The surface that this minibinder covers on the ribonuclease P protein component of Candidatus Aminicenantes is made of helices, loops and a stretch of strand. It is rich in arginine and lysine, with a few aromatic and aliphatic side chains among them. The binder, 74 residues long, meets it with two helices.

Target sequence: MDERLRPVERIRRKKDFIELYRKGRRLRGRYFHLVFQPNGLEYSRMAVVVSRKIGKATVRNRLKRLVRELFRRNKNFLPGPLDLIFIAQGDAGERNREELAADFMAVLQKLAS

Starting binder: MTEKELQKMLKEIKALIKKFNKFADKAGEYVVELGKENDPEGKELELALSIVSMLLDNHKAWIEDQIDKIRAAQ

In silico complex, binder last:
């Protein structure tokens, strides 16, 4: 099965992003904070935000790609269709892929409980 | 749209994203230099920059998806 993240699986409307950002439920990991709510669709949608304190655009873009990949690979394990914002912050830019993936999965496991 | 047109659009959006990132990095550095990163105005700027970045990334992804669809049909 192709695990490609389709464009419709991104939060595309400014209104949807702002509503979720302001009203969504929150879960905190060490490097990733998650904001989420049910969306009433047949699939989950995501956005990723990387704090500018983490580093320059190259570092932030690598983190965005990693988060999108981790979401794409794990979206079928979510407890139903959700809108999600993944917020990378702290010293996430200094961590390797394995450390970031572990924290990502820990946050997702909290979501399932 | 043709793949040729989409490839041109992809090049253009990549250039725009690169320019926006440079602007956004400078704007963020200026807010920190003023000590306002935790003020409401600084937080609103960071949110606005994040939203613009997200919208640009989404449009790039849409263009890439259209190119992929054309190539898969060949």
């Amino acid at each position: 099965m192709d695990e490609r993240l389709r464009p419709v699986e991104r939060i595309r409307r400014k209104k949807d992003f702002i509503e979720l950002y302001r009203k969504g439920r929150r879960l905190r990991g060490r490097y990733f904070h998650l904001v989420f709510q049910p969306n009433g669709l047949e699939y989950s949608r995501m956005a990723v935000v990387v704090s500018r304190k983490i580093g320059k655009a190259t570092v932030r873009n690598r983190l965005k790609r990693l988060v999108r990949e981790l979401f794409r690979r794990n979206k079928n394990f979510l407890p139903g269709p959700l809108d999600l914002i993944f917020i990378a912050q702290g010293d996430a830019g200094e961590r390797n892929r394995e450390e970031l993936a572990a924290d990502f999965m820990a946050v997702l496991q909290k979501l399932a409980s | 749209m043709t793949e040729k047109e989409l490839q041109k659009m992809l090049k253009e959006i990549k250039a725009l994203i690169k320019k926006f990132n440079k602007f956004a990095d400078k704007a963020g550095e200026y807010v920190v230099e003023l000590g306002k990163e935790n003020d409401p105005e600084g937080k609103e700027l960071e949110l606005a920059l994040s939203i613009v970045s997200m919208l640009l990334d989404n449009h790039k992804a849409w263009i890439e998806d259209q190119i992929d669809k054309i190539r898969a049909a060949q």

Every structure and binding effect described here is computed rather than measured. Each candidate is made from the reference, the best design so far, and its substitutions are carried forward only if it becomes the new reference.

Problem: Binder D25, in helix 1, forms salt bridges with target R52 and R60 and a hydrogen bond to the backbone of A57. What does D25N do?

Solution: The candidate is predicted to bind worse. N25 has only a hydrogen bond to target R60. Asparagine is about the size of aspartate, so the missing charge is the likely cause.

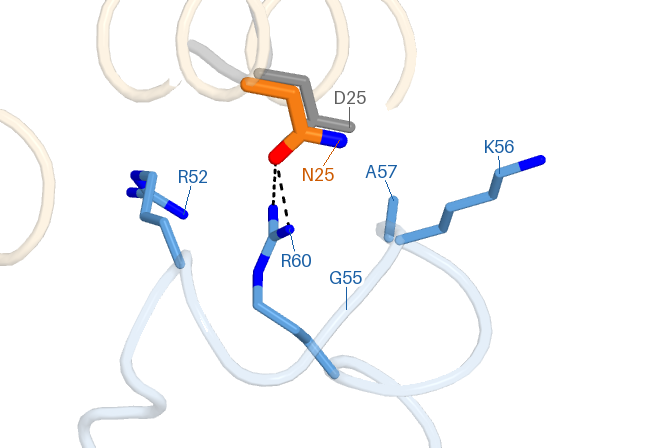
D25N near target R52, A57 and R60, with the old side chain gray, the new one orange and target residues blue. In every panel, a dashed line is a polar contact in that particular model; the text follows the consensus of the predictions, so the two can differ.

Problem: In helix 2, binder E46 lies against target R52, pairing with its charge and hydrogen bonding to its backbone. How does E46D fare?

Solution: It is expected to be a stronger binder and becomes the reference. D46 keeps the salt bridge and backbone bond, and adds packing and a hydrogen bond with target S51. The shorter acid seems to fit this loop more closely.

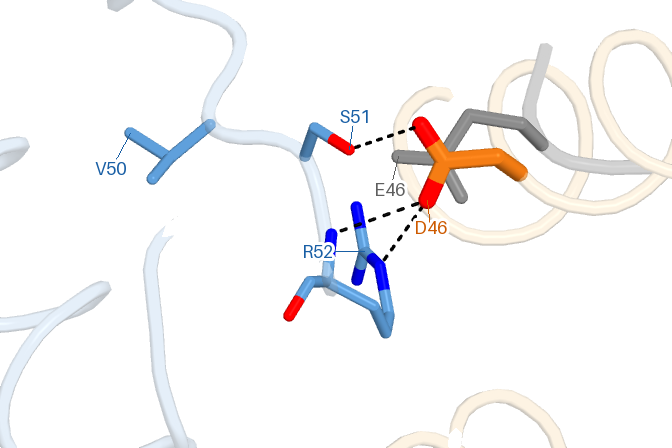
E46D beside target V50, S51 and R52.

Problem: Binder D57, in helix 2, pairs with target K64 and R68. What follows from D57N?

Solution: The substitution is predicted to be very harmful. Both salt bridges vanish, and N57 merely grazes target R10. A neutral amide apparently cannot replace an acid between these positive groups.

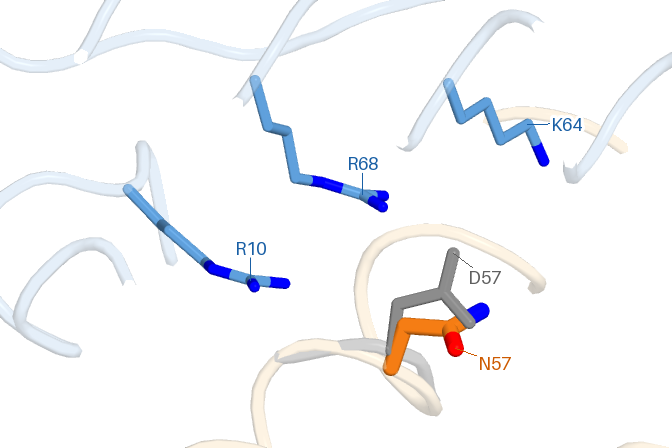
D57N with target R10, K64 and R68.

Problem: Binder D25 now touches target K56, bonds to the A57 backbone and pairs with R60. What happens with D25W?

Solution: Predicted binding is much worse. W25 rests on target R52 and G55 without those polar bonds, and other binder contacts with target K53 and K56 disappear. Like D25N, this suggests that the site needs negative charge.

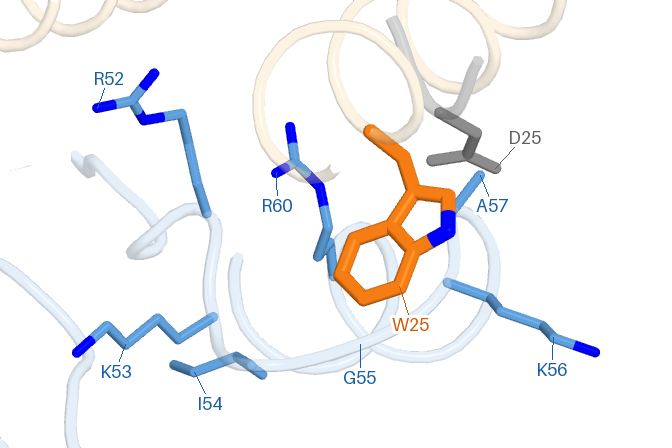
D25W among target R52, G55, K56, A57 and R60.

Problem: Binder E29 in helix 1 pairs with target K56, and binder S50 in helix 2 hydrogen bonds to target R52. How does E29A/S50D compare?

Solution: A much weaker binder is expected. A29 has no lasting contact. D50 touches target V49 and pairs with R52, but binder D46 loses its hold on target S51 and the R52 backbone. Either the lost salt bridge or competition between neighboring acids could be responsible.

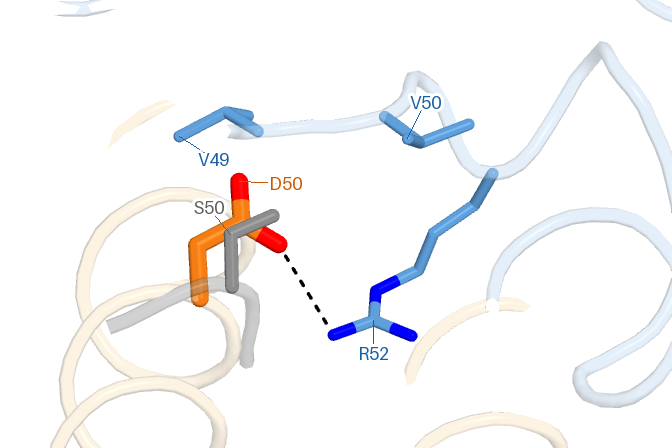
S50D beside target V49, V50 and R52.

Problem: Binder N21, in helix 1, rests against target A57. What is the effect of N21M?

Solution: This candidate is predicted to bind far worse. M21 reaches target R60 as well as A57, while binder D46 loses target S51 and binder S50 loses its bond to target R52. The longer, nonpolar side chain may shift how the binder sits.

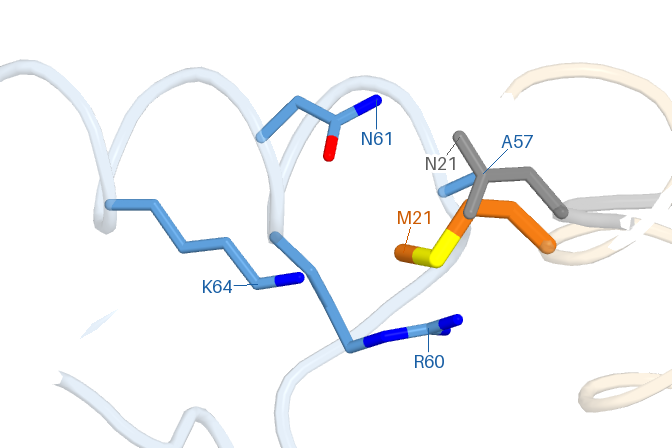
N21M near target A57, R60 and N61.

Problem: In helix 2, binder M54 touches target F17 and binder D65 touches target P7. What does M54F/D65Y do?

Solution: The pair is predicted to be very harmful. F54 contacts target I11, F17 and A47, and Y65 stays on target P7, but binder L47 loses target F17 and binder S50 its bond to target R52. Aromatic bulk may displace neighbors, though neither substitution can be singled out.

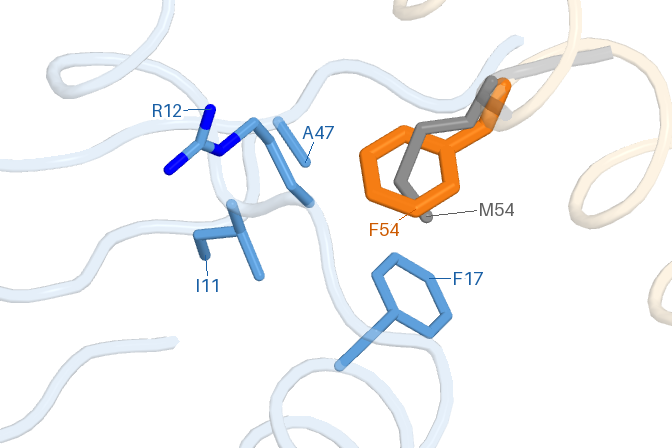
M54F among target I11, F17 and A47.

Problem: Binder N21 touches target A57, while binder D46 grips target S51 and R52. How does N21D/D46S turn out?

Solution: It is predicted to bind worse. D21 keeps its contact and adds a hydrogen bond to target N61, but S46 has no steady partner. Losing the acid at 46 probably outweighs anything gained at 21.

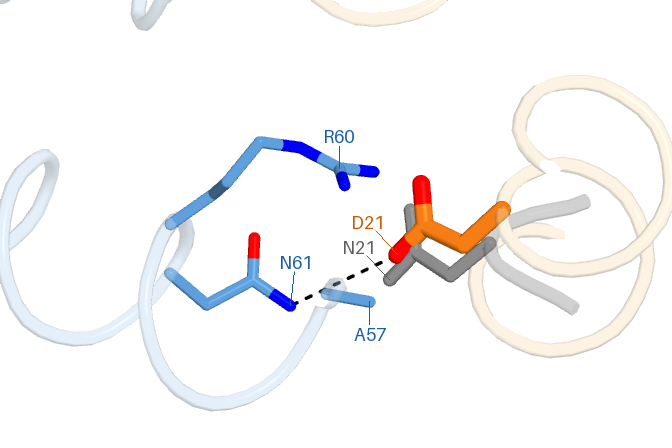
N21D with target A57, R60 and N61.

Problem: Binder M54 and A61, both in helix 2, lie against target F17 and R10 respectively. What about M54W/A61Q?

Solution: The candidate is expected to be a far weaker binder. Its placement on the target is too uncertain for contacts to be read. Crowding by the larger side chains is plausible, but only a guess.

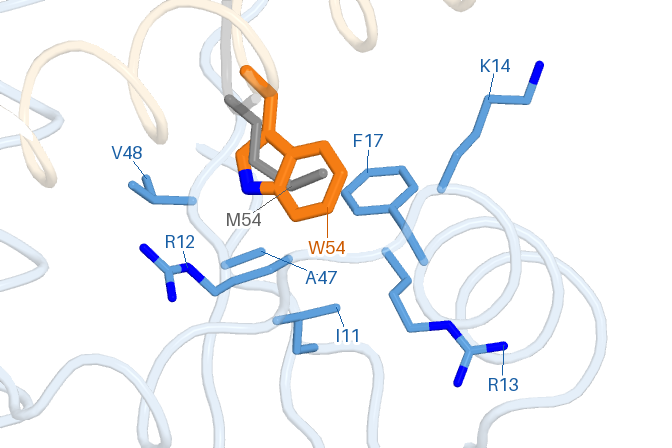
M54W with target I11, K14, F17 and A47.

Problem: In helix 2, binder W62 only brushes target P7, while binder D65 rests on it. What comes of W62K/D65L?

Solution: Weaker binding is predicted. K62 and L65 meet the proline much as before, so the contacts do not explain the result. The pair does make the binder more positive, which may be unwelcome near this basic surface.

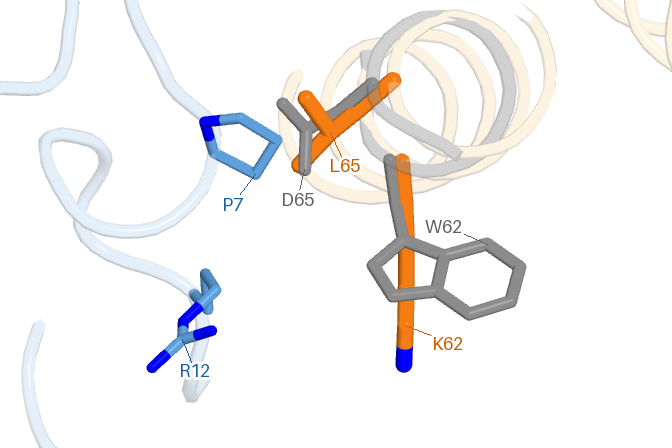
W62K/D65L near target P7 and R12.

Problem: Along helix 2, binder L47 sits against target F17 and Y21, and binder D68 pairs with target R4. How does L47W/D68E fare?

Solution: It is predicted to bind much worse. W47 keeps both aromatic partners and also reaches target V49 and I87, while E68 loses the salt bridge. The ring may be too large, or the longer acid poorly placed. Wider contact does not guarantee a better fit.

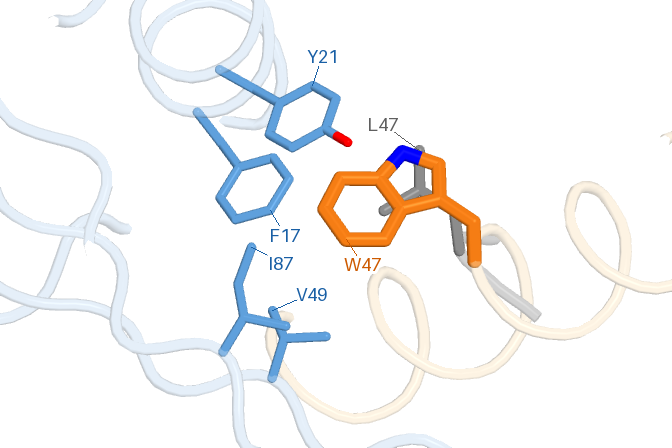
L47W among target F17, Y21, V49 and I87.

Problem: Binder L49 leans on target R52, and binder S53, a turn along helix 2, hydrogen bonds to target K64. What does L49I/S53D do?

Solution: Together they are predicted to be very harmful. I49 retains its partner and D53 forms a salt bridge with target K64, but binder D46 lets go of target S51 and the R52 backbone. That disruption may cost more than the new charge pair returns.

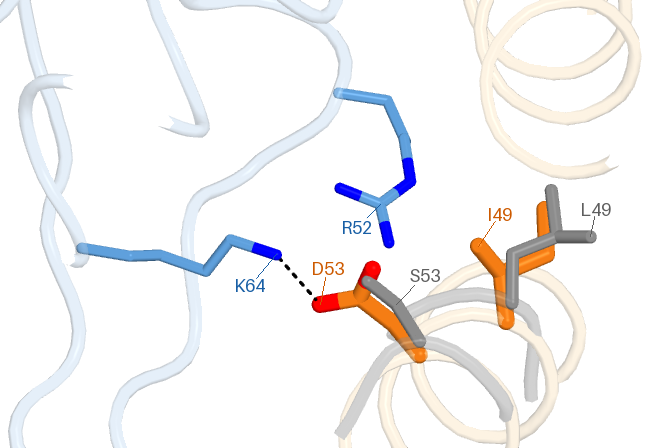
L49I/S53D with target R52 and K64.

Problem: Binder L49 touches target R52, and nearby binder I51 touches target F17. What is the outcome of L49Y/I51E?

Solution: A weaker binder is expected. Y49 stays on target R52, E51 contacts target K14 instead of F17, and binder S50 loses its hydrogen bond. Removing nonpolar cover from the phenylalanine is one possible cause, but the tyrosine may also contribute.

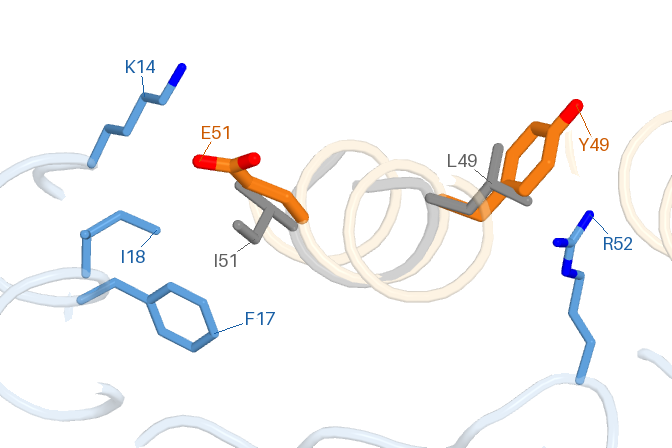
L49Y/I51E with target K14, F17, I18 and R52.

Problem: Binder D25 engages target K56, A57 and R60, and binder D46 engages target S51 and R52. What happens with D25S/D46S?

Solution: This candidate is predicted to bind far worse. S25 manages a hydrogen bond to target R60, S46 hardly reaches target R52, and binder E29 parts from target K56. Small hydroxyl groups seem poor replacements for acids facing arginines.

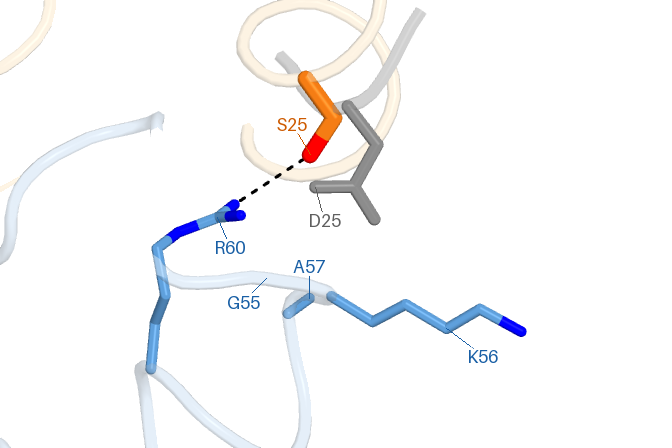
D25S near target K56, A57 and R60.

Problem: Binder I51 lies on target F17, and binder S53 bonds to target K64. How does I51L/S53D compare?

Solution: The pair is predicted to be harmful. L51 touches target K14 and F17, and D53 pairs with target K64, so the contacts offer no clear cause. Both candidates containing S53D fall behind, perhaps because it sits close to the like charge of binder D57, but neither tests it alone.

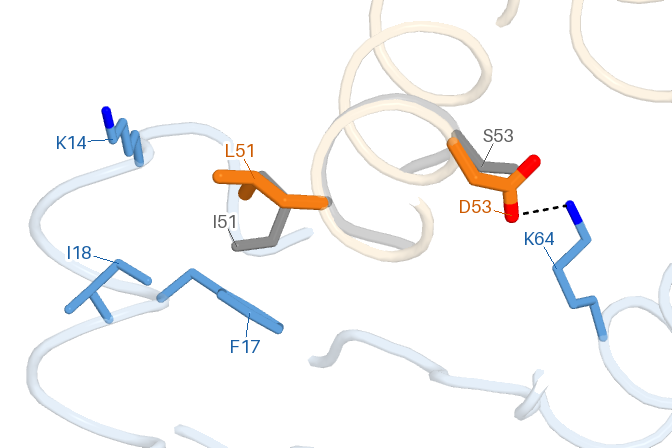
I51L/S53D with target K14, F17, I18 and K64.

Problem: Binder G35 in helix 1 has no lasting target contact, and binder L55 in helix 2 just skims target R12 and K14. What does G35Y/L55Q do?

Solution: It is predicted to bind better and becomes the reference, retaining E46D. Y35 lies against target K53, which binder E37 and N38 release, and Q55 hydrogen bonds to the backbone of target R12. A ring can cover lysine's hydrocarbon stem and an amide can satisfy exposed backbone, so either may supply the gain.

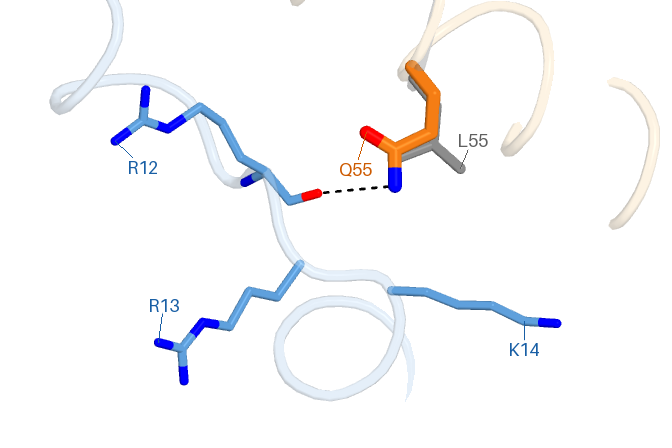
L55Q beside target R12, R13 and K14.

Problem: Binder Y35 now rests on target K53, and binder D65 on target P7. What follows from Y35K/D65H?

Solution: The pair is predicted to be harmless, with binding about unchanged, and the reference stays. K35 hydrogen bonds to target S51, while H65 remains on target P7. Both positions may be tolerant, or opposing effects may cancel.

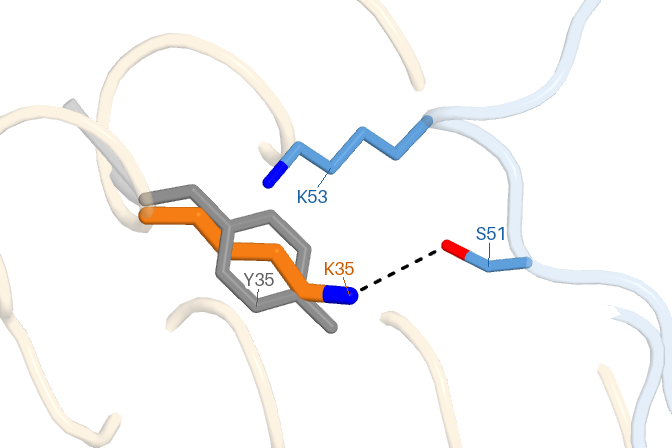
Y35K near target S51 and K53.

Problem: In helix 1, binder N21 touches target A57, and binder A24 scarcely reaches target R52 and R60. How does N21D/A24D fare?

Solution: A stronger binder is expected, and both substitutions enter the reference. D21 adds a hydrogen bond to target N61, and D24 forms salt bridges with both arginines. Unlike the earlier N21D candidate, this one keeps binder D46. Closer charge matching probably helps, although the share of each new acid is unknown.

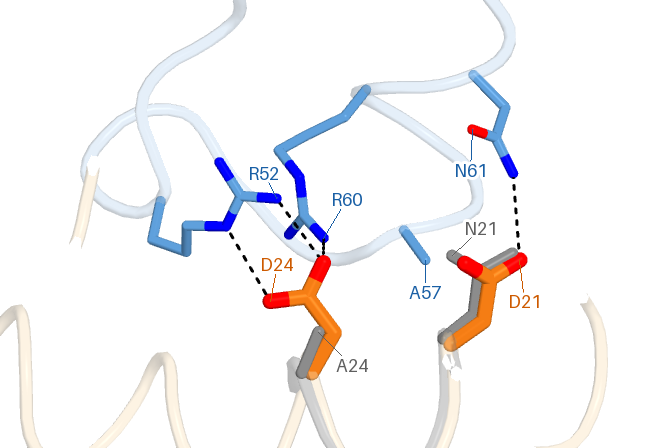
N21D/A24D among target R52, A57, R60 and N61.

Problem: Binder D24 bridges target R52 and R60, while binder D46 holds target S51 and R52. What happens with D24A/D46E, which restores the starting residues there?

Solution: Predicted binding is far worse, and the reference stands. A24 loses both salt bridges. E46 still touches target R52 and bonds to its backbone, but lacks the salt bridge and the S51 contacts. Binder V31, L49 and S50 also lose their contacts with that arginine, suggesting that one or both aspartates hold it in position.

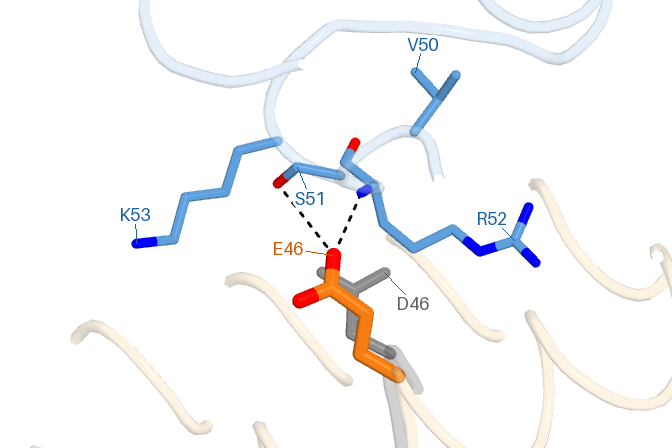
D46E beside target S51, R52 and K53.

The best design overall carries N21D/A24D/G35Y/E46D/L55Q. It is predicted to bind far better than the start, and its interface is modelled with confidence.

Final binder: MTEKELQKMLKEIKALIKKFDKFDDKAGEYVVELYKENDPEGKELDLALSIVSMQLDNHKAWIEDQIDKIRAAQ

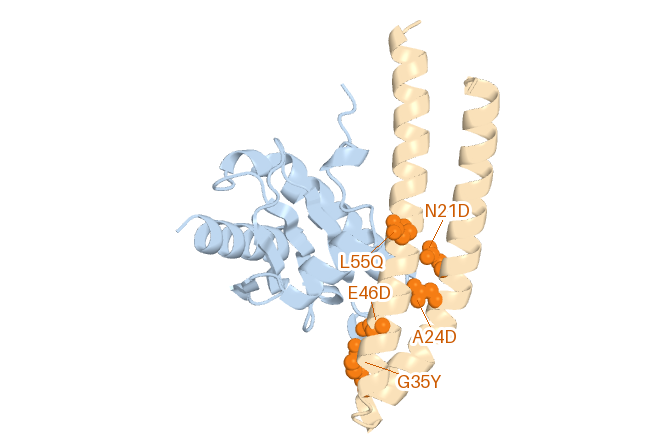
The final complex, with the target pale blue, the binder pale orange and side chains that differ from the start as orange spheres.

Against this target, the predictions favor short acids placed precisely opposite basic residues. The clearest cases, each tested alone, are binder D25 facing target R60, binder D46 at target S51 and R52, and binder D57 between target K64 and R68. Binder D21 and D24, favored as a pair, extend this network to target N61, R52 and R60. Also favored together are a tyrosine at binder 35 against target K53 and a glutamine at binder 55 for the backbone of target R12, although position 35 appears to allow alternatives.

Around target F17 and Y21, the predictions favor keeping the medium-sized nonpolar side chains of binder L47, I51 and M54. Candidates with aromatic rings at 47 or 54, or an acid at 51, are all expected to bind worse, though each carries a second substitution. The predictions also argue against neutralizing binder 25, 46 or 57, lengthening the acid at 46, or placing methionine at 21. Extra acids at binder 50 and 53 deserve caution: they form salt bridges in the models, yet every candidate containing one is predicted to be a weaker binder.